Engineer: This site on a gamma-glutamylcyclotransferase from a Xanthomonadales bacterium sets leucines and aromatic rings beside arginines and an aspartate. How does a helical minibinder cover the greasy surface while accommodating the charges?

The target sequence is: MSERRIDAFFYGLFMDQTLLKSLGIKPQYPRAGSVPGHALRIGQRATLVEDPQARAYGMVMALTQDELRQLYGAPGLLDYQPETVSVELTDGGTVAALCYTLPQAPAPEEANPDYARRLREVFRQLGFSTEALDTICGD

The starting binder, 80 residues long, is: SVLADLREAKRNAESEDELRRLNRVERELEKYIEESGGESPTDFAELLISLAREAEGSEEREMFERFLRYLIRRYAGDFV

Predicted structure:
Amino acid sequence: MSERRIDAFFYGLFMDQTLLKSLGIKPQYPRAGSVPGHALRIGQRATLVEDPQARAYGMVMALTQDELRQLYGAPGLLDYQPETVSVELTDGGTVAALCYTLPQAPAPEEANPDYARRLREVFRQLGFSTEALDTICGD
Amino acid sequence: SVLADLREAKRNAESEDELRRLNRVERELEKYIEESGGESPTDFAELLISLAREAEGSEEREMFERFLRYLIRRYAGDFV
Repeated sequence: MSERRIDAFFYGLFMDQTLLKSLGIKPQYPRAGSVPGHALRIGQRATLVEDPQARAYGMVMALTQDELRQLYGAPGLLDYQPETVSVELTDGGTVAALCYTLPQAPAPEEANPDYARRLREVFRQLGFSTEALDTICGD
Repeated sequence: SVLADLREAKRNAESEDELRRLNRVERELEKYIEESGGESPTDFAELLISLAREAEGSEEREMFERFLRYLIRRYAGDFV
């Protein structure tokens, strides 16, 4: 009971398990997937915004409640809010997952090229398609 | 900045071992900046992961992993 895990969708650099493990978080059951009707937006920090024509790519991983509180309780993340999204798994099926997003989209002039470059590297390492890579800093 | 935070941590170090560890991390970060020009938290995280992987012993690996943990938590907005 105290180790019950919750599926969470990671669309940013935290989909790299090495980063989570450095925090003492032990994510389980990583599964690649995507969320239709959402677009990745990279301002100074990353988020998803609603966009009926878009799809956001990432990883579903199972974390405990305490691990989620540890992660999203960090300074600089306190304004992220959980919402439930339906993730279409690459290997088939769908799962409901918590997804932490900003309540307001980044300003259009906000950018983070270093983050975007790193995210593309993570997507490549995890074997995401060219279609997924094209959504990062998507023109 | 990460270097500013590191220098503050050095001023507050409670032991000679802690100061030595922080000095070593500082030297690696300064070397990386000189060689690459990059100084973002994500650049430093990649460096620290690499240094921990290549560490010659558990004490050195723990040093880099501890600072990596600090970096990710302190600058979590750059990784989210």

Analyst: Every structure and every effect on binding here is a model's prediction, with no assay behind it.

Engineer: The first candidate is Y32Q. The binder's Y32, on helix 2, only grazes target R118. What happens?

Analyst: The mutation is predicted to destabilize the complex. Q32 makes no lasting target contact, and binder I72 loses target F14. The tyrosine may help position the helices, though the contacts don't establish that.

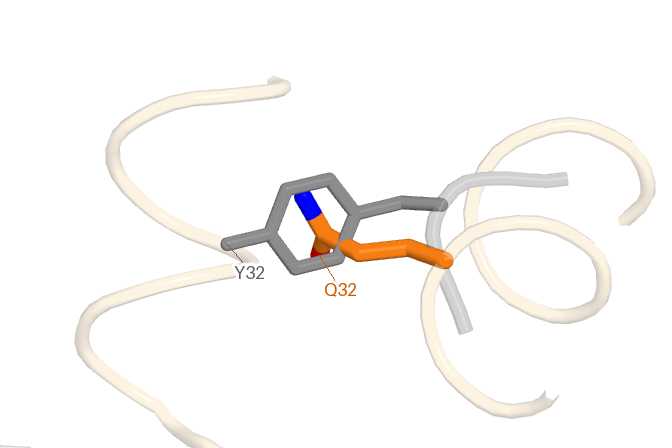
Y32Q, with the old binder laid onto the new pose, the old side chain gray and the new one orange; target residues, blue in other close-ups, are too distant to draw. Each close-up shows one of several predicted models, with close polar atoms joined by dashes; the text goes by what most predictions agree on, which may be fewer bonds.

Engineer: What about L68F, A76M and V80I together? On helix 4, binder L68 touches target S22 and A76 touches target L77. The terminal V80 sits against target F14, L77 and Y80, its backbone hydrogen-bonded to Y115.

Analyst: They are predicted to destabilize the complex greatly. M76 and I80 reach more of the target, but binder I49, R69 and I72 lose target T18, L23 and F14, respectively. The added bulk may lever the helices away.

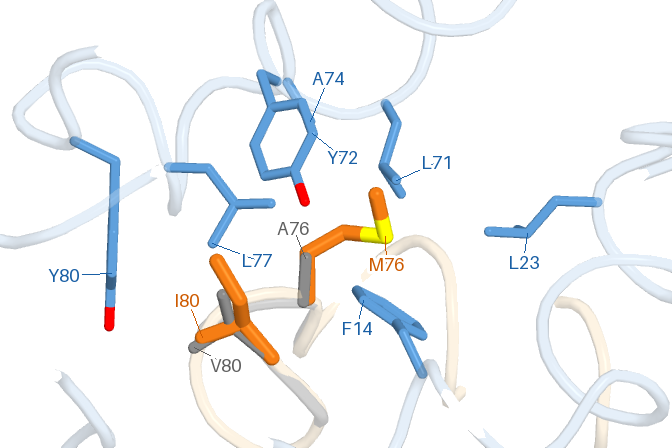
V80I and A76M among target F14, L23, L71, Y72, A74, L77 and Y80.

Engineer: And V80W alone, replacing that valine beside target F14, L77 and Y80?

Analyst: A large destabilization is predicted. The tryptophan keeps those neighbors, adds target F10, Y11, Y72 and Y100, and hydrogen-bonds to Y11. Those gains don't explain the result, but the ring may be too big to fit comfortably.

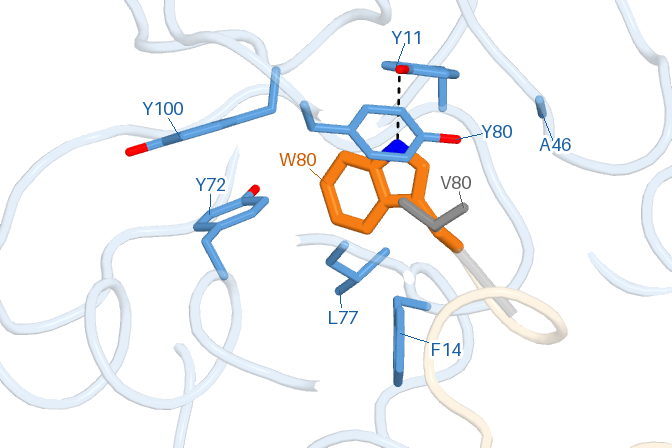
V80W with target Y11, F14, Y72, L77, Y80 and Y100.

Engineer: Binder R73, on helix 4, skims target L23, Q70, A74 and P75. What does R73L do?

Analyst: Predicted stability is about unchanged. Leucine settles against target L23, apparently to little net benefit, so R73 stays.

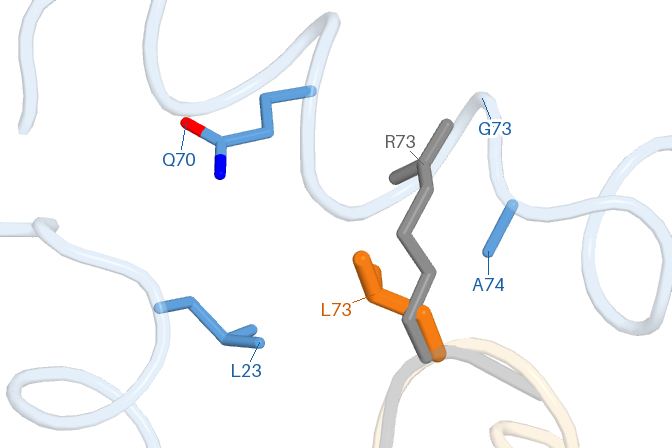
R73L near target L23, Q70, G73 and A74.

Engineer: Suppose R73L comes with S40Y and T42D. The binder's loop residue S40 brushes target D114, and T42, on helix 3, leans on target R118.

Analyst: That candidate is predicted to destabilize the complex severely, and the binder can't be placed reliably. Since R73L alone is neutral, suspicion falls on the other mutations. An aspartate near target D114 could be repelled.

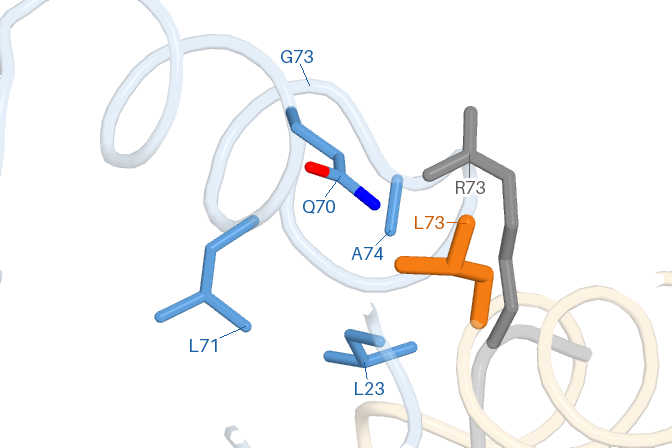
R73L with target L23, Q70, L71, G73 and A74.

Engineer: How about T42I with R69K? Binder T42 meets target R118, while R69, on helix 4, lies against target S22 and L23.

Analyst: The complex is predicted to be about as stable as before. I42 adds target L13 and Y115, while K69 keeps only L23. Gain and loss may cancel, and the starting binder remains the best design so far.

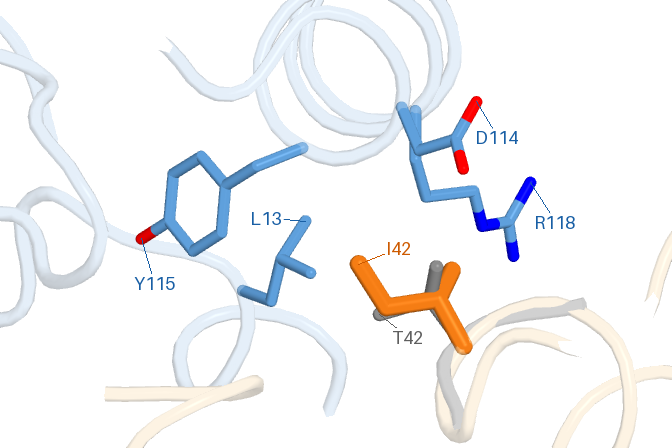
T42I beside target L13, D114, Y115 and R118.

Engineer: Next is R73H with F79L. R73 has only those glancing contacts. Binder F79, at the end of helix 4, nestles against target L13, F14 and L19, with backbone hydrogen bonds to L13 and F14.

Analyst: The pair is predicted to destabilize the complex sharply. H73 stays peripheral, while L79 loses those hydrogen bonds and hardly reaches the target. Losing the ring is the likelier cause, as its broad face may hold the backbone in position.

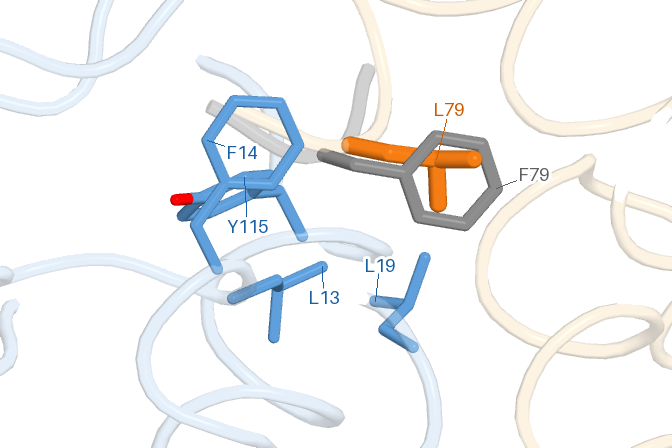
F79L with target L13, F14, L19 and Y115.

Engineer: Binder I72, on helix 4, contacts target F14, L19 and L23. Does I72L make a difference?

Analyst: It is predicted to stabilize the complex, giving a new best design so far. L72 keeps target L19 and L23 but drops F14, so extra contact isn't the reason. Leucine branches farther from the backbone and generally suits helices better, which may let it sit more easily.

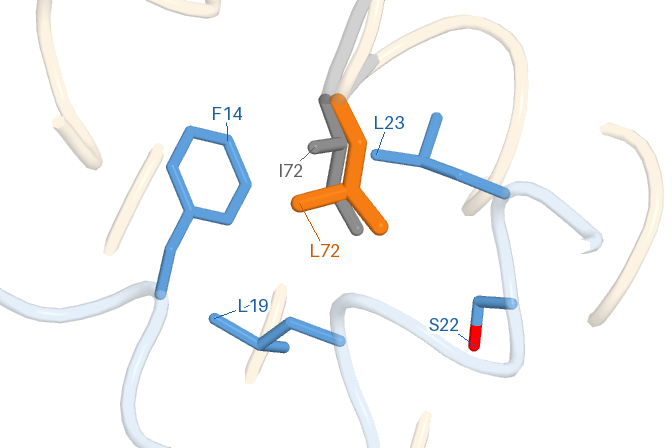
I72L against target F14, L19, S22 and L23.

Engineer: On that design, what do T42I and R66D do? Binder T42 now only brushes target L13, D114 and R118, and R66, on helix 4, has no regular target partner.

Analyst: Together they are predicted to stabilize the complex, and both carry forward. I42 rests against target L13, D114, Y115 and R118, while D66 stays off the interface. Binder E46 gains a salt bridge to target R117, and binder D43 loses its bridge to R118. Better hydrophobic packing is plausible, but T42I gave no gain alongside R69K, so D66 or the L72 background may matter too.

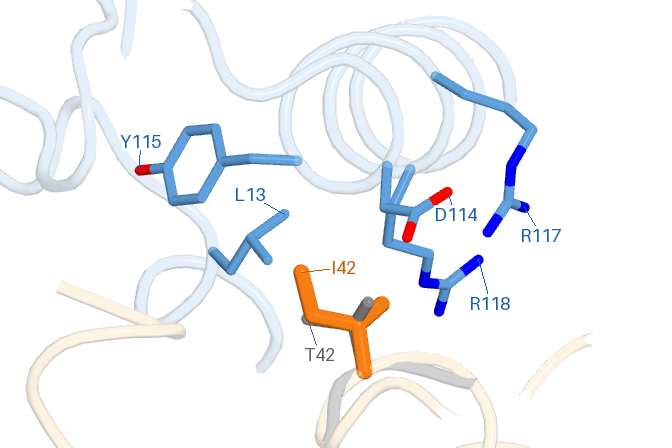
T42I among target L13, D114, Y115, R117 and R118.

Engineer: What of A13P, in a binder loop with no persistent target contact?

Analyst: Predicted stability hardly moves. Proline also stays clear of the target, and the loop seems to tolerate its rigidity. A13 is retained.

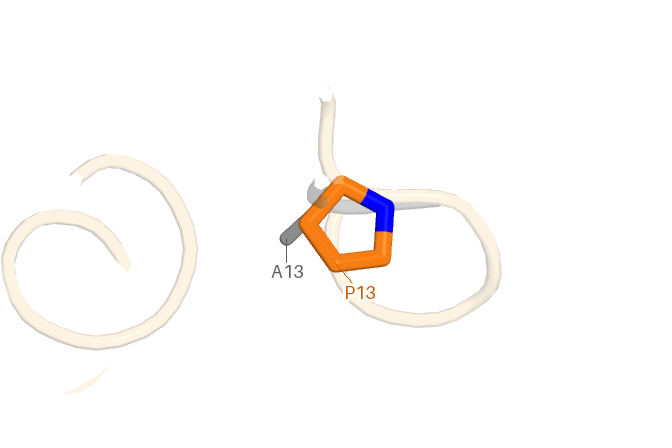
A13P, with no target residue near enough to draw.

Engineer: And E56R with R69K? Binder E56 is another loop residue off the interface, and R69 now touches just target L23.

Analyst: The prediction is essentially no change, and neither is adopted. R56 finds no target partner and K69 keeps target L23, suggesting that either basic side chain can supply that contact.

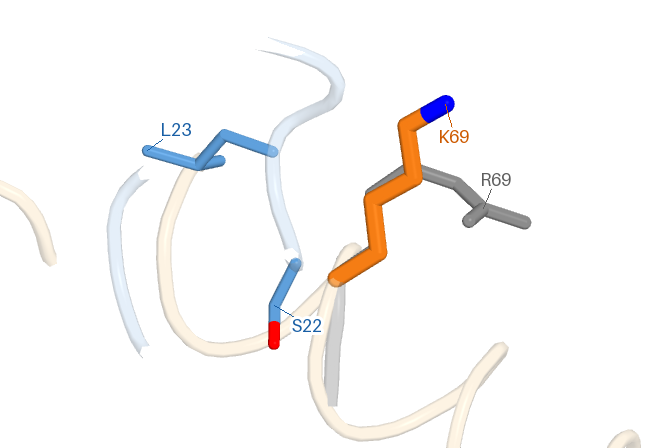
R69K near target S22 and L23.

Engineer: Consider R69W, L72I and A76F, all on helix 4. The current residues touch target L23, L19 with L23, and L77, respectively.

Analyst: This is predicted to destabilize the complex greatly, leaving no trustworthy binding arrangement. It undoes the favorable I72L, and the new rings may crowd the helix face, but their effects can't be separated.

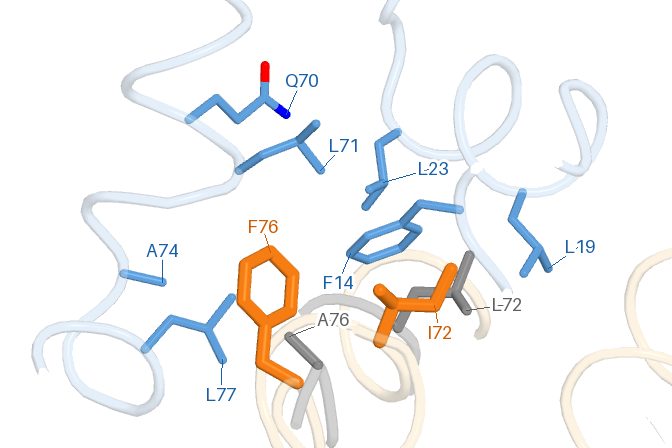
A76F and L72I with target F14, L19, L23, L71, A74 and L77.

Engineer: Another candidate combines E46Q, R69K and G77A. Binder E46, on helix 3, forms salt bridges with target R117 and R118 but lies near target E121. R69 touches target L23, and G77, on helix 4, skims target Q44, R45, G76 and L77.

Analyst: The combination is predicted to stabilize the complex and becomes the best design so far. Q46 lies against target R118 and hydrogen-bonds to it, K69 keeps target L23, and A77 meets target R45 and G76. Glutamine may relieve repulsion from E121, while alanine may fill a small gap and steady the helix. No mutation is isolated, though earlier candidates with R69K were neutral.

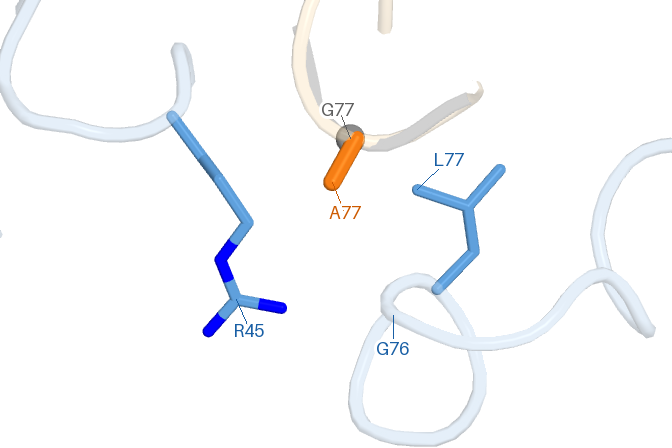
G77A beside target R45, G76 and L77.

Engineer: From there, what about L72M and A77E? Binder L72 sits on target L19 and L23, and A77 on target R45 and G76.

Analyst: They are predicted to destabilize the complex. M72 adds target F14, while E77 touches target R45 without a salt bridge and loses G76. Binder F79 also loses its packing and backbone bond with target L13, so the longer side chains may displace the end of the helix.

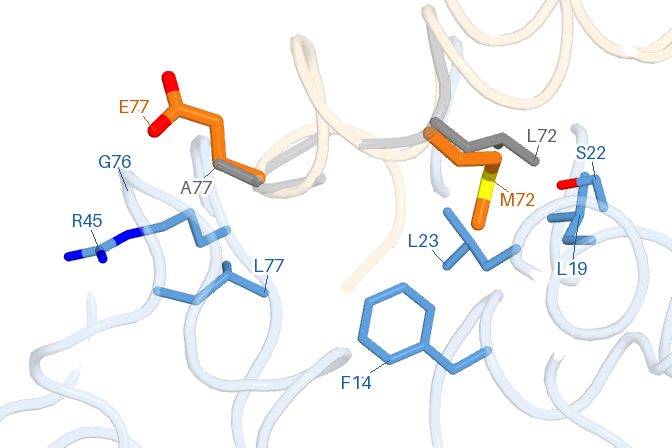
L72M and A77E with target F14, L19, L23, R45 and G76.

Engineer: How does S40N with F79M fare? Binder S40 grazes target D114, and F79 has its contacts with target L13, F14 and L19.

Analyst: A large destabilization is predicted. N40 hydrogen-bonds to target D114. M79 keeps the backbone bonds but packs against target F14 alone, and binder I42 loses target L13, D114 and Y115. Backbone pairing seems insufficient without the ring's packing, although N40 could contribute to the loss.

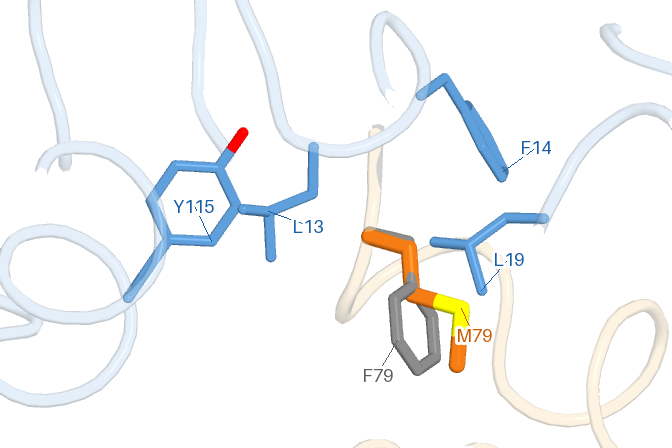
F79M near target L13, F14, L19 and Y115.

Engineer: And S40R with I42L? S40 has that light contact with target D114, while binder I42 touches target L13, D114, Y115 and R118.

Analyst: This pair is predicted to destabilize the complex, despite a salt bridge from R40 to target D114. L42 loses target R118, so isoleucine's shape may fit better, and an exposed salt bridge may offer little in return.

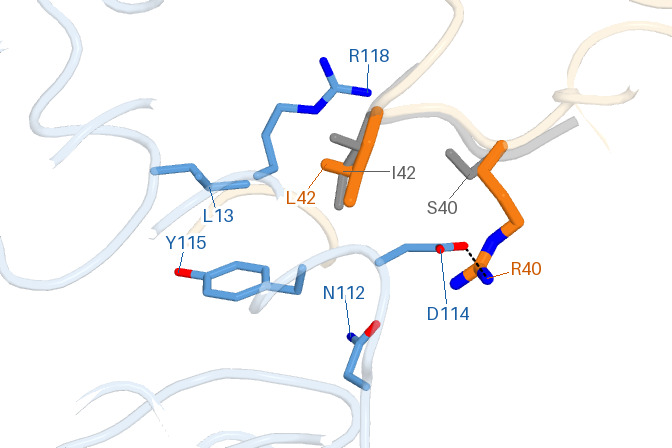
I42L and S40R with target L13, N112, D114, Y115 and R118.

Engineer: What happens with K69R, L72H and F79K? Those binder residues cover target L23, L19 with L23, and the L13, F14 and L19 patch, respectively.

Analyst: They are predicted to destabilize the complex severely, and no dependable placement emerges. Putting polar histidine and charged lysine against a greasy surface probably strips them of water without providing new partners.

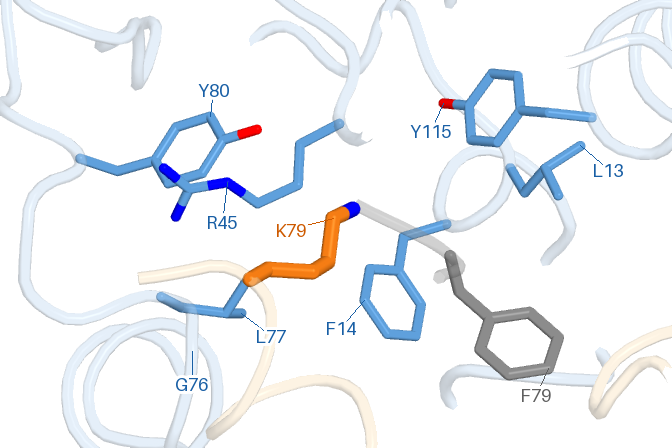
F79K, with the variant laid onto the earlier design's pose, near target L13, F14, L77, Y80 and Y115.

Engineer: Which design comes out best overall?

Analyst: The one carrying T42I, E46Q, R66D, R69K, I72L and G77A. It is predicted to form a far more stable complex than the starting binder, with a confidently modelled interface.

Its sequence is: SVLADLREAKRNAESEDELRRLNRVERELEKYIEESGGESPIDFAQLLISLAREAEGSEEREMFEDFLKYLLRRYAADFV

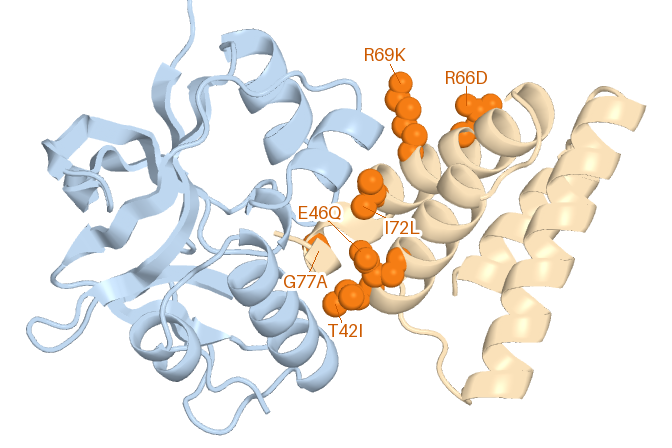
The whole final complex, with the target pale blue, the binder pale orange and side chains that differ from the start as orange spheres.

Engineer: So what does this target want from a binder?

Analyst: The predictions favor closely fitted hydrophobic side chains along helix 4 and the terminus. Binder F79 covers target L13, F14 and L19 while pairing backbones, and every candidate replacing it fares far worse, though each carries other mutations. Leucine suits binder position 72, against target L19 and L23, and valine suits position 80, against target F14, L77 and Y80. Alanines fit at 76 and 77, while binder L68 and K69 cover target S22 and L23.

On helix 3, the favored combination has isoleucine at 42, spanning target L13, Y115 and R118, and neutral glutamine at 46, hydrogen-bonded to target R118. Binder D43 pairs with target R117, and binder I49 rests on target T18.

The predictions argue against tryptophan at binder position 80 and, less directly, against bulk at 76, acids at 42 or 77, and polar residues at 72 or 79. Extra contacts are a poor guide here, especially when they come at the expense of existing ones.